Client: The target is a transposase family protein from Chloroflexota.

Its sequence: MMAMERSPFLPLPEGMVIGQVEITAAQLTVEVISTQPFARCPTCGSSSDHVHCQYQRTVYDVPCGGRSVVLQLRVRKFACWTATCPRKVFAERLPELVQPWARVSNRLLEEVKALGLAATASVSERLAPRLGMQVKASTHLALPACHPFPS

The starting binder: ETISANIFHGDQAERAKGDDTVKEVRSIEGIEITILSDNIAEATYNGRTAVFKLNDPNMSDEKFSKYAKPFIEIFRYLFLRQ

This is the structural model for those sequences.
Amino acid sequence: MMAMERSPFLPLPEGMVIGQVEITAAQLTVEVISTQPFARCPTCGSSSDHVHCQYQRTVYDVPCGGRSVVLQLRVRKFACWTATCPRKVFAERLPELVQPWARVSNRLLEEVKALGLAATASVSERLAPRLGMQVKASTHLALPACHPFPS
Amino acid sequence: ETISANIFHGDQAERAKGDDTVKEVRSIEGIEITILSDNIAEATYNGRTAVFKLNDPNMSDEKFSKYAKPFIEIFRYLFLRQ
């Protein structure tokens, strides 16, 4: 058995890079920055390279070394300039990492589901912090404020 | 206490290292750590490398030793394939 087969890797989509990392006794915070040159409009499928703004999105990931893990995603919204498309602005999607508007990574969601097979969502919420996870029983997904690029 | 670092790989790692001279080489849990300056080190495992640059330019040997294991765990978590 090779020990590295048990380590959780952070699955970074193409175009994502790590920025600053902060470490405390209880938490690892990882800045993840999108550099994708294009995004596809979810309504019309057109590719856009017209960045409208950037924003930060907080996503909880699986724990590392007994620390909870917080991803600070620095991502963008793109303008859809396709004349026939009713959507004017859309957020880039990261389907391999996290679902749209989710506060937990895909893999953390799978870990919570595995724990929750034997418990209610309330019990899973109480267990998650003890396992270094940051999950709430009721989740209200809030879209962070959008920041235009400085000129 | 909060410790922060920038972590680089690939071409960015080579730029972050610059022309620094190797000061010390250590092996910790199968990861080779090459200390390049007071706040820059390179980690290598199974041919994979990354450079971490601490945001404290006055990092002492005592402070680095205290936090080296957490940074290695993060390096394994973020950059090594299993």
């Amino acid at each position: 058995m090779m020990a590295m087969e048990r380590s959780p890797f952070l699955p970074l989509p193409e175009g994502m890079v790590i920025g600053q990392v902060e470490i405390t006794a209880a938490q690892l915070t990882v800045e993840v920055i999108s550099t994708q040159p294009f995004a596809r409009c979810p309504t019309c499928g057109s590719s856009s390279d017209h960045v409208h703004c950037q924003y930060q999105r907080t996503v909880y990931d699986v724990p590392c070394g007994g620390r909870s893990v917080v991803l600070q995603l620095r991502v963008r919204k793109f303008a859809c300039w396709t004349a026939t498309c009713p959507r004017k602005v859309f957020a880039e999607r990261l389907p391999e990492l996290v679902q749209p508007w989710a506060r937990v990574s895909n893999r953390l969601l799978e870990e919570v589901k595995a724990l929750g097979l034997a418990a209610t969502a309330s019990v899973s919420e109480r267990l998650a912090p003890r396992l270094g996870m940051q999950v709430k029983a009721s989740t209200h997904l809030a879209l962070p404020a959008c920041h235009p690029f400085p000129s | 206490e909060t410790i922060s670092a920038n972590i680089f790989h690939g071409d960015q790692a080579e730029r972050a290292k610059g022309d620094d001279t190797v000061k010390e080489v250590r092996s910790i849990e199968g990861i080779e750590i090459t200390i390049l300056s007071d706040n820059i080190a390179e980690a290598t495992y199974n041919g994979r490398t990354a450079v971490f640059k601490l945001n404290d330019p006055n990092m002492s040997d005592e402070k680095f030793s205290k936090y080296a294991k957490p940074f290695i765990e993060i390096f394994r978590y973020l950059f090594l394939r299993q």

Consultant: All the structures and binding changes discussed here are computed predictions, not measurements.

Client: What does I3→V + I7→F + I74→R + L78→F do to binding?

Consultant: Decline, predicted to be large. The original binder residues meet a hydrophobic patch that includes target L10, I18, V21 and I23. The variant cannot be placed reliably. Burying arginine may be costly, but any of the replacements could contribute.

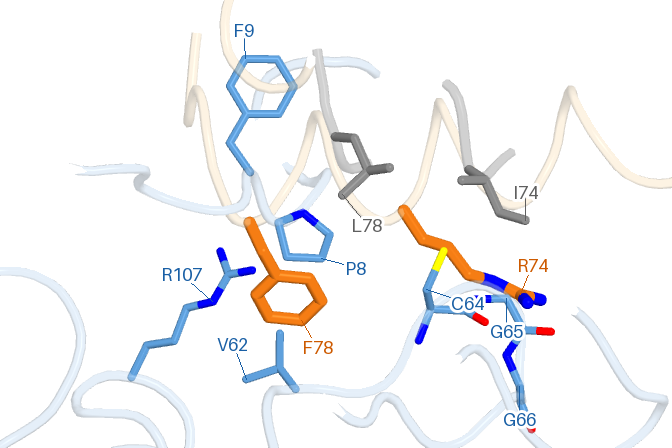
L78→F and I74→R are overlaid on the earlier pose near target F9, C64 and R107, with old side chains gray, new ones orange and target residues blue. In every panel, a dashed line is a polar contact in that particular model; the text goes by what most predictions agree on, which may be fewer bonds.

Client: Does I74→Y + F79→G bind more strongly than the start?

Consultant: No, predicted binding weakens greatly, leaving no dependable pose. Binder I74 nestles against target V21, I23 and L28, while F79 only grazes target I18. Tyrosine may crowd the patch, or glycine may destabilize the binder's second helix.

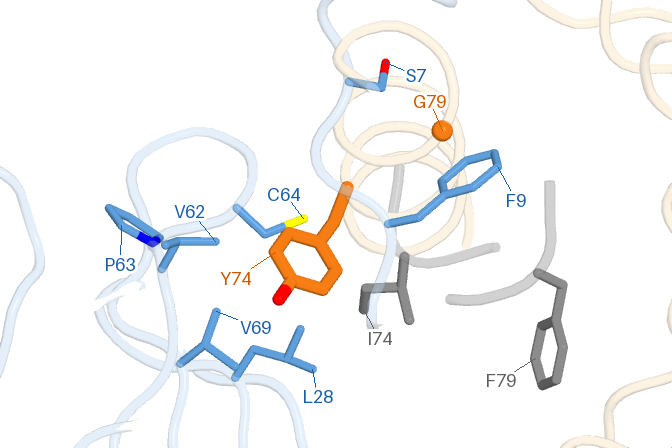
I74→Y and F79→G are overlaid on the earlier pose near target F9, L28 and V69.

Client: Would T2→I + A5→R + F71→S + I74→L make the binder better?

Consultant: Probably not; it is modelled as far worse. All the original residues contact the target's V21 to T24 stretch. With the variant's placement uncertain, the cause stays open.

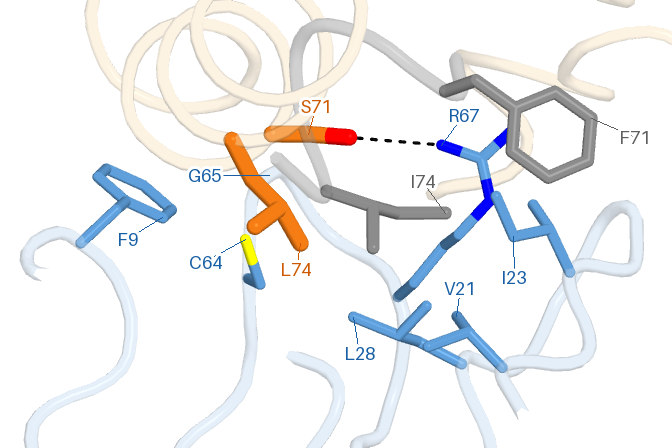
I74→L and F71→S appear with target V21, I23 and L28.

Client: How would you sum up I7→K?

Consultant: A large predicted decline, with no trustworthy pose. I7, on the binder's first strand, rests against target V21, and a charged lysine probably suits that nonpolar spot poorly.

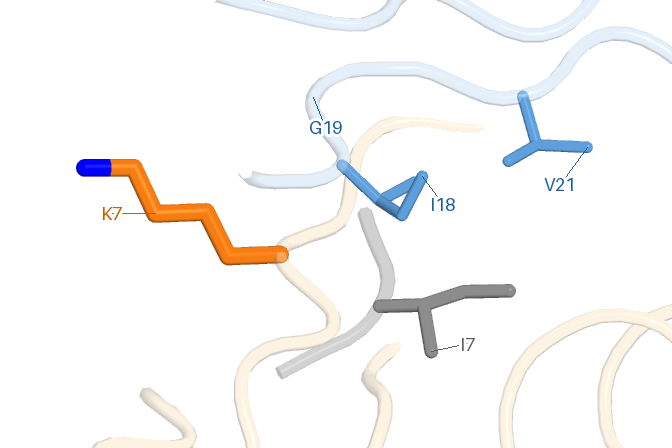
I7→K appears with target I18, G19 and V21.

Client: Does P70→Y strengthen binding?

Consultant: Yes, stronger binding is predicted, and this becomes the working design. Proline, in the second helix, only skims target I23 and R67. Tyrosine lies against R67, so its greater reach may help. Elsewhere, binder H9 gains contacts with target V17 and I18, while binder F71 leaves target I23.

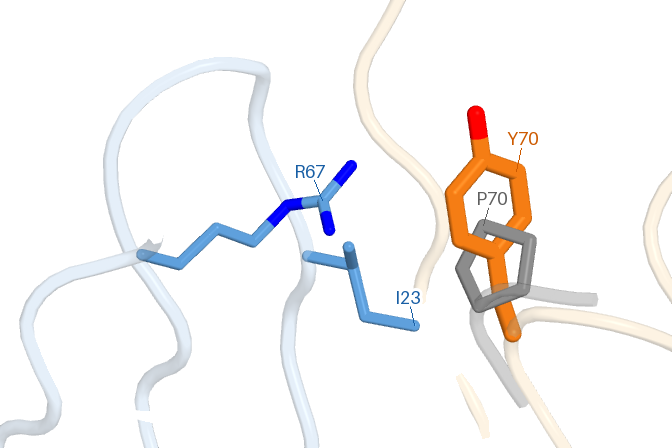
P70→Y appears with target I23 and R67.

Client: Would E73→A + Q82→F improve on that?

Consultant: Probably not; the prediction is worse. Neither position has a firm contact before or after. Removing an acid near target R67 may matter, as may binder H9 losing the contacts it had just gained.

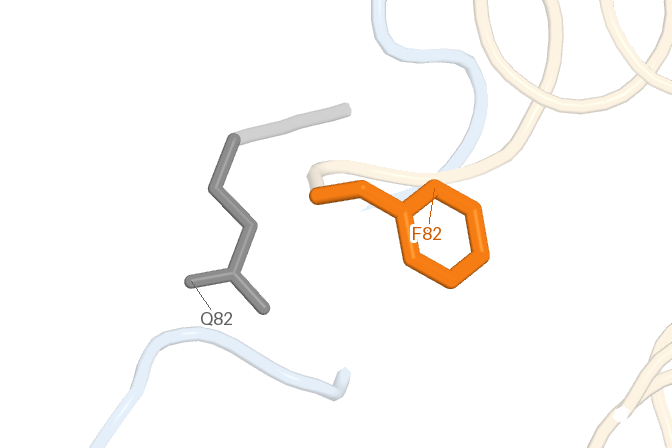
Q82→F is shown with the old binder overlaid on the new pose and no target residue close enough to draw.

Client: What is the verdict on A5→L + I7→V + H9→M + E73→D?

Consultant: Predicted improvement, so all four enter the working design. Binder L5 keeps the backbone hydrogen bond to target V21 and adds packing there, while D73 forms a salt bridge with target R67. Binder V7 and M9 still touch target I18 but lose their predecessors' hydrogen bonds. This variant alone cannot apportion credit.

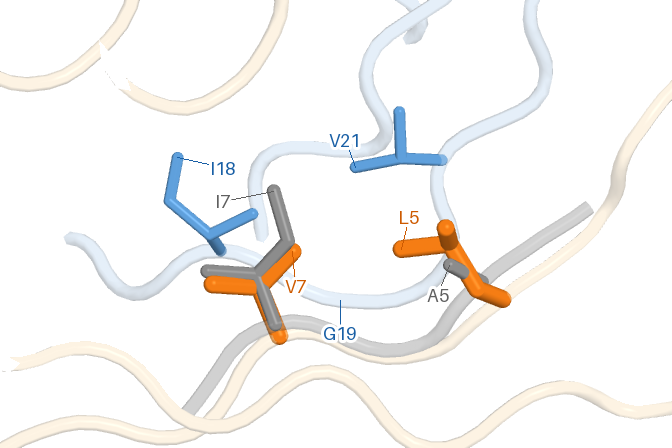
I7→V and A5→L appear with target I18, G19 and V21.

Client: Does L5→F + N6→D + R48→K + L80→N bring stronger binding?

Consultant: No; predicted binding roughly matches the working design, which stays. Binder F5 retains the backbone bond and leans on target I23 instead of V21, and D6 remains peripheral. Position 48 loses target E5 while 80 gains target P8, so the changes may cancel.

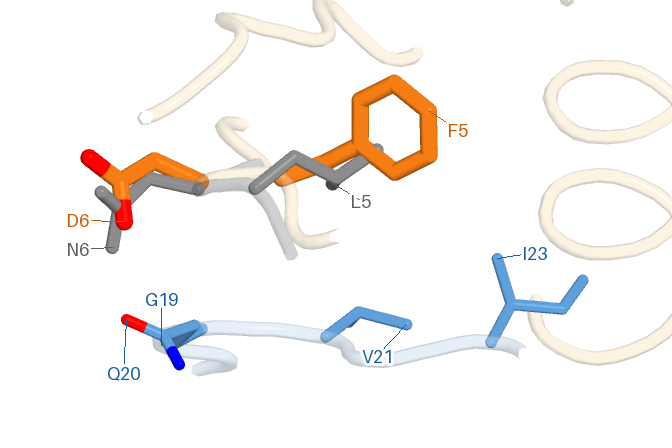
L5→F and N6→D appear with target Q20, V21 and I23.

Client: Would E1→P help?

Consultant: Probably not; predicted binding looks unchanged, so it is not kept. Either residue at the binder's tip only brushes target I23 and T24.

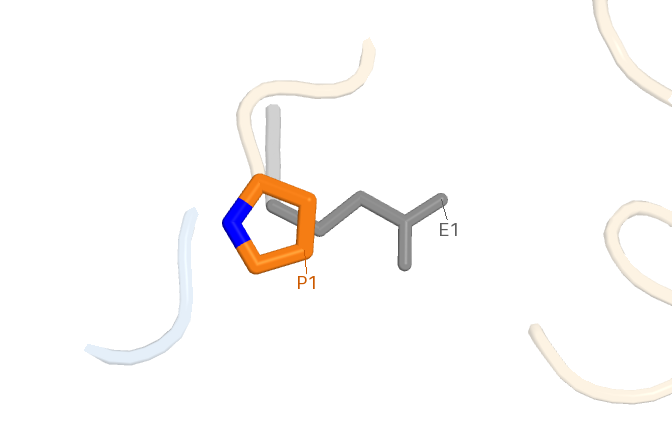
E1→P is shown with no target residue close enough to draw.

Client: What effect does Y70→E + R81→N have?

Consultant: Essentially none is predicted, and the working design stands. Position 70 keeps target I23 but loses T24, A25 and R67. Binder N81 adds a hydrogen bond to the backbone of target R6, which may compensate.

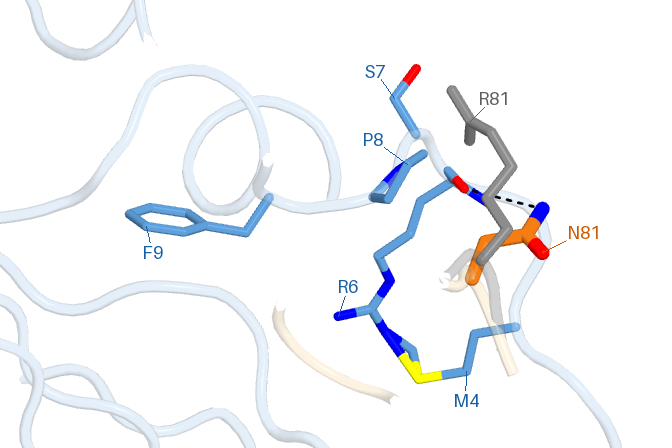
R81→N appears with target M4, R6 and F9.

Client: Does S4→Y + D73→K tighten binding?

Consultant: No, modelled binding weakens. Binder Y4 trades a hydrogen bond to target Q20 for one to E22 and lies against both. K73 loses the salt bridge and brings positive charge toward target R67, a plausible cause, though not an isolated one.

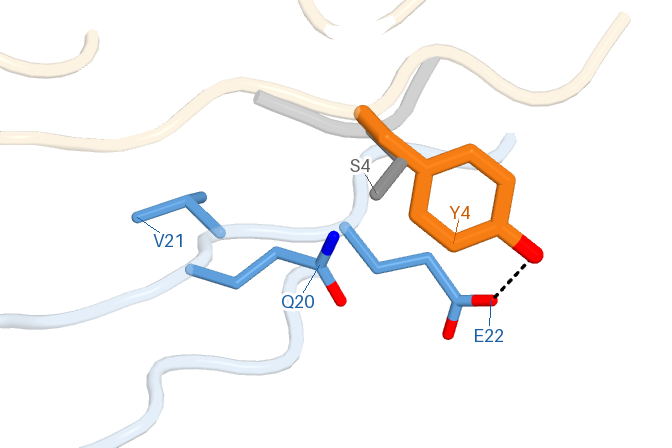
S4→Y appears with target Q20, V21 and E22.

Client: Would Y77→R make a better binder?

Consultant: Probably not; it is predicted to be far worse. Y77, on the second helix, sits among target F9, L10, L28, V30, C64 and V69 and hydrogen-bonds to D61. Arginine gives up most of that and ends up near target R107, where like charges probably repel.

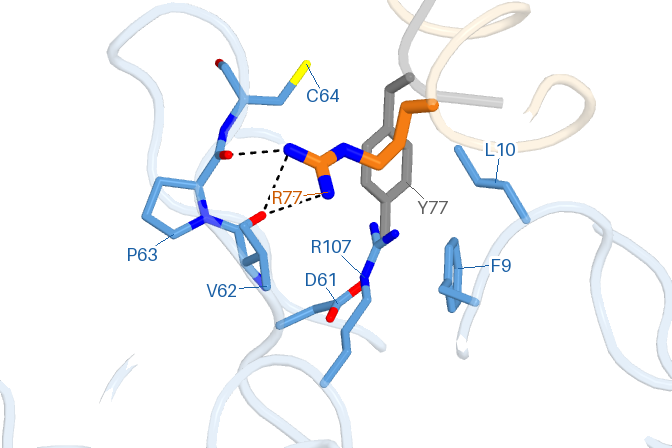
Y77→R appears with target D61, V62, C64 and R107.

Client: And Y77→V?

Consultant: Decline, in the prediction. Valine still touches target L28, C64 and V69 but loses F9, L10, V30 and the bond to D61. Being nonpolar may explain why it costs less than arginine.

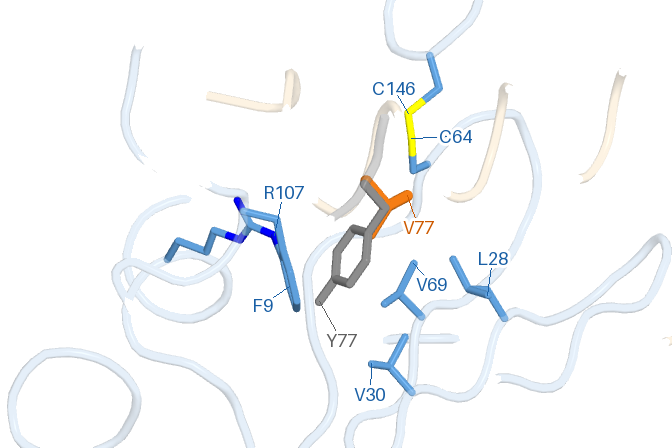
Y77→V appears with target L28, C64 and V69.

Client: Does R48→L + D73→S + I74→F + F79→L bind more strongly?

Consultant: No, weaker binding is expected, and the pose shifts. Binder S73 reduces the salt bridge with target R67 to a hydrogen bond, and F74 exchanges target I23 for I18. Binder L48 loses target E5, and L79 has no lasting contact. Their effects cannot be separated.

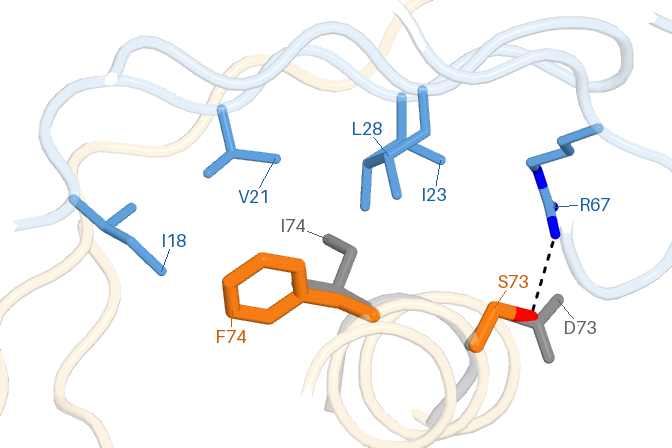
I74→F and D73→S appear with target I18, V21, I23 and R67.

Client: Would E1→Q + R81→Q improve the binder?

Consultant: Probably, yes; it is predicted to be better, and both join the working design. Position 1 stays marginal, while loop position 81 swaps contact with target R6 for a hydrogen bond to E5. Removing a positive charge beside R6 may help, though neither replacement is tested alone.

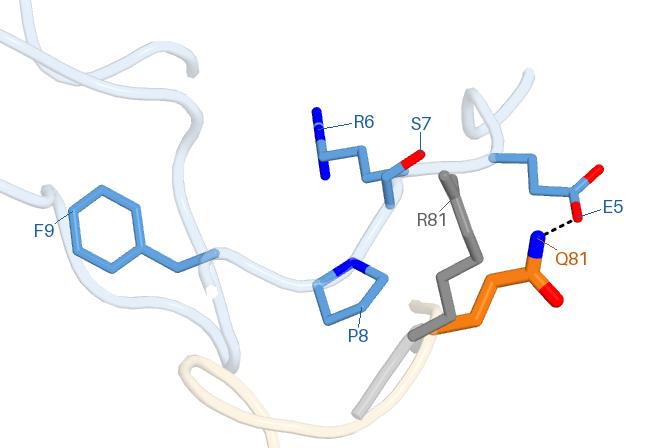
R81→Q appears with target E5, R6 and F9.

Client: What is the consequence of L5→A?

Consultant: A predicted decline. The backbone bond to target V21 survives, but the packing against it disappears. That suggests leucine's side chain contributes beyond the pairing of strands.

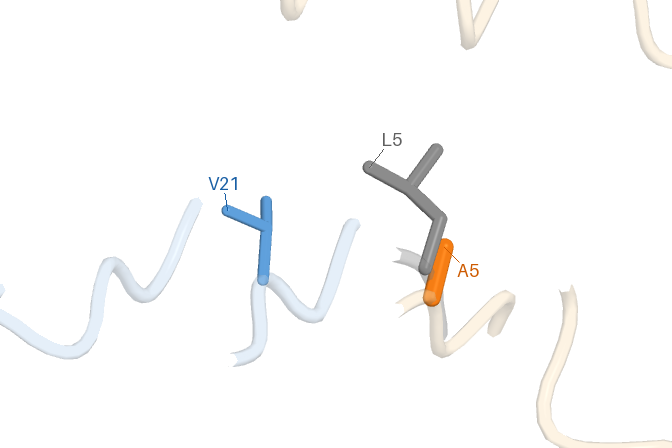
L5→A appears with target V21.

Client: Does S4→T give stronger binding?

Consultant: No; computed binding is about level, so serine stays. A hydrogen bond to target Q20 gives way to packing against the same residue, apparently an even trade.

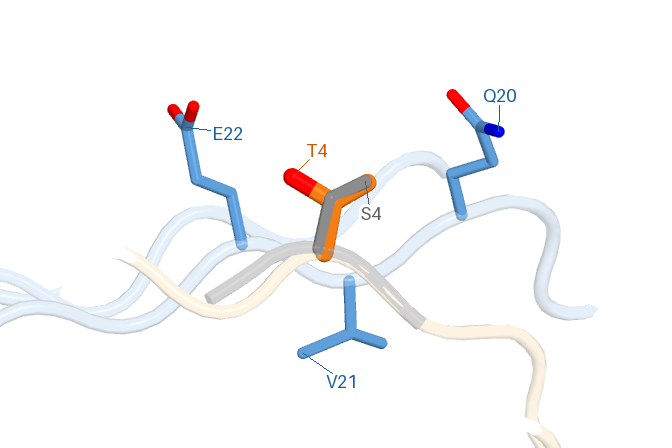
S4→T appears with target Q20, V21 and E22.

Client: Would L78→F be better?

Consultant: Probably not; it is modelled as worse. L78, on the second helix, contacts target F9, L10 and I18, with backbone bonds to the first two. Phenylalanine reaches target V30 but loses F9 and those bonds. Binder I74 and Y77 also shed contacts, suggesting crowding.

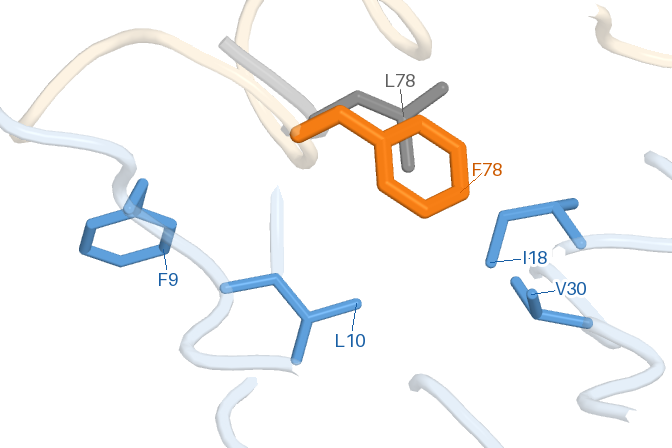
L78→F appears with target F9, L10, I18 and V30.

Client: How would you describe L78→V?

Consultant: A decline is predicted. Of leucine's partners, valine keeps only target I18. It is probably too short, and its branching near the backbone is less suited to a helix.

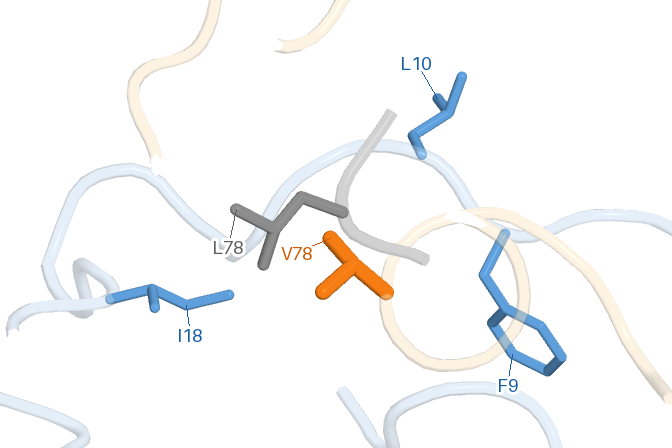
L78→V appears with target F9, L10 and I18.

Client: Which design comes out best overall?

Consultant: The one carrying E1→Q + A5→L + I7→V + H9→M + P70→Y + E73→D + R81→Q. It has a confidently modelled interface and is predicted to bind far better than the start.

Its sequence: QTISLNVFMGDQAERAKGDDTVKEVRSIEGIEITILSDNIAEATYNGRTAVFKLNDPNMSDEKFSKYAKYFIDIFRYLFLQQ

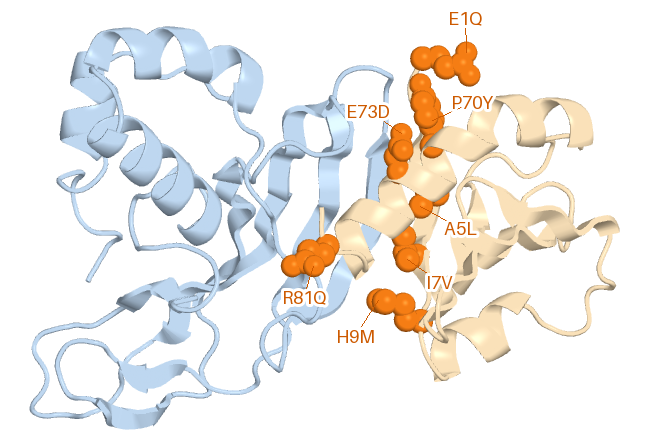
The final complex shows the target in pale blue and the binder in pale orange, with side chains that differ from the start as orange spheres.

Client: What does this target want from a binder?

Consultant: The predictions favor a paired strand alongside a hydrophobic helix face. On the strand, binder positions 3 and 5 make backbone bonds to target I23 and V21. Position 5 prefers a sizeable nonpolar side chain such as leucine, and 7 accepts valine or isoleucine.

On the helix, they favor tyrosine at 77, filling a nonpolar pocket while bonding to target D61, and leucine at 78 against target F9, L10 and I18. Isoleucine at 74 and aspartate at 73, facing target R67, also look preferable, as does a neutral polar residue at loop position 81, though that evidence comes from combined replacements. Tyrosine beats proline at 70 but may not be essential. Positions 1 and 4 tolerate some change.

The predictions argue against positive charge at 7, 77 and probably 73 and 74, against shrinking 5, 77 or 78, and against an aromatic ring at 78 and possibly 74.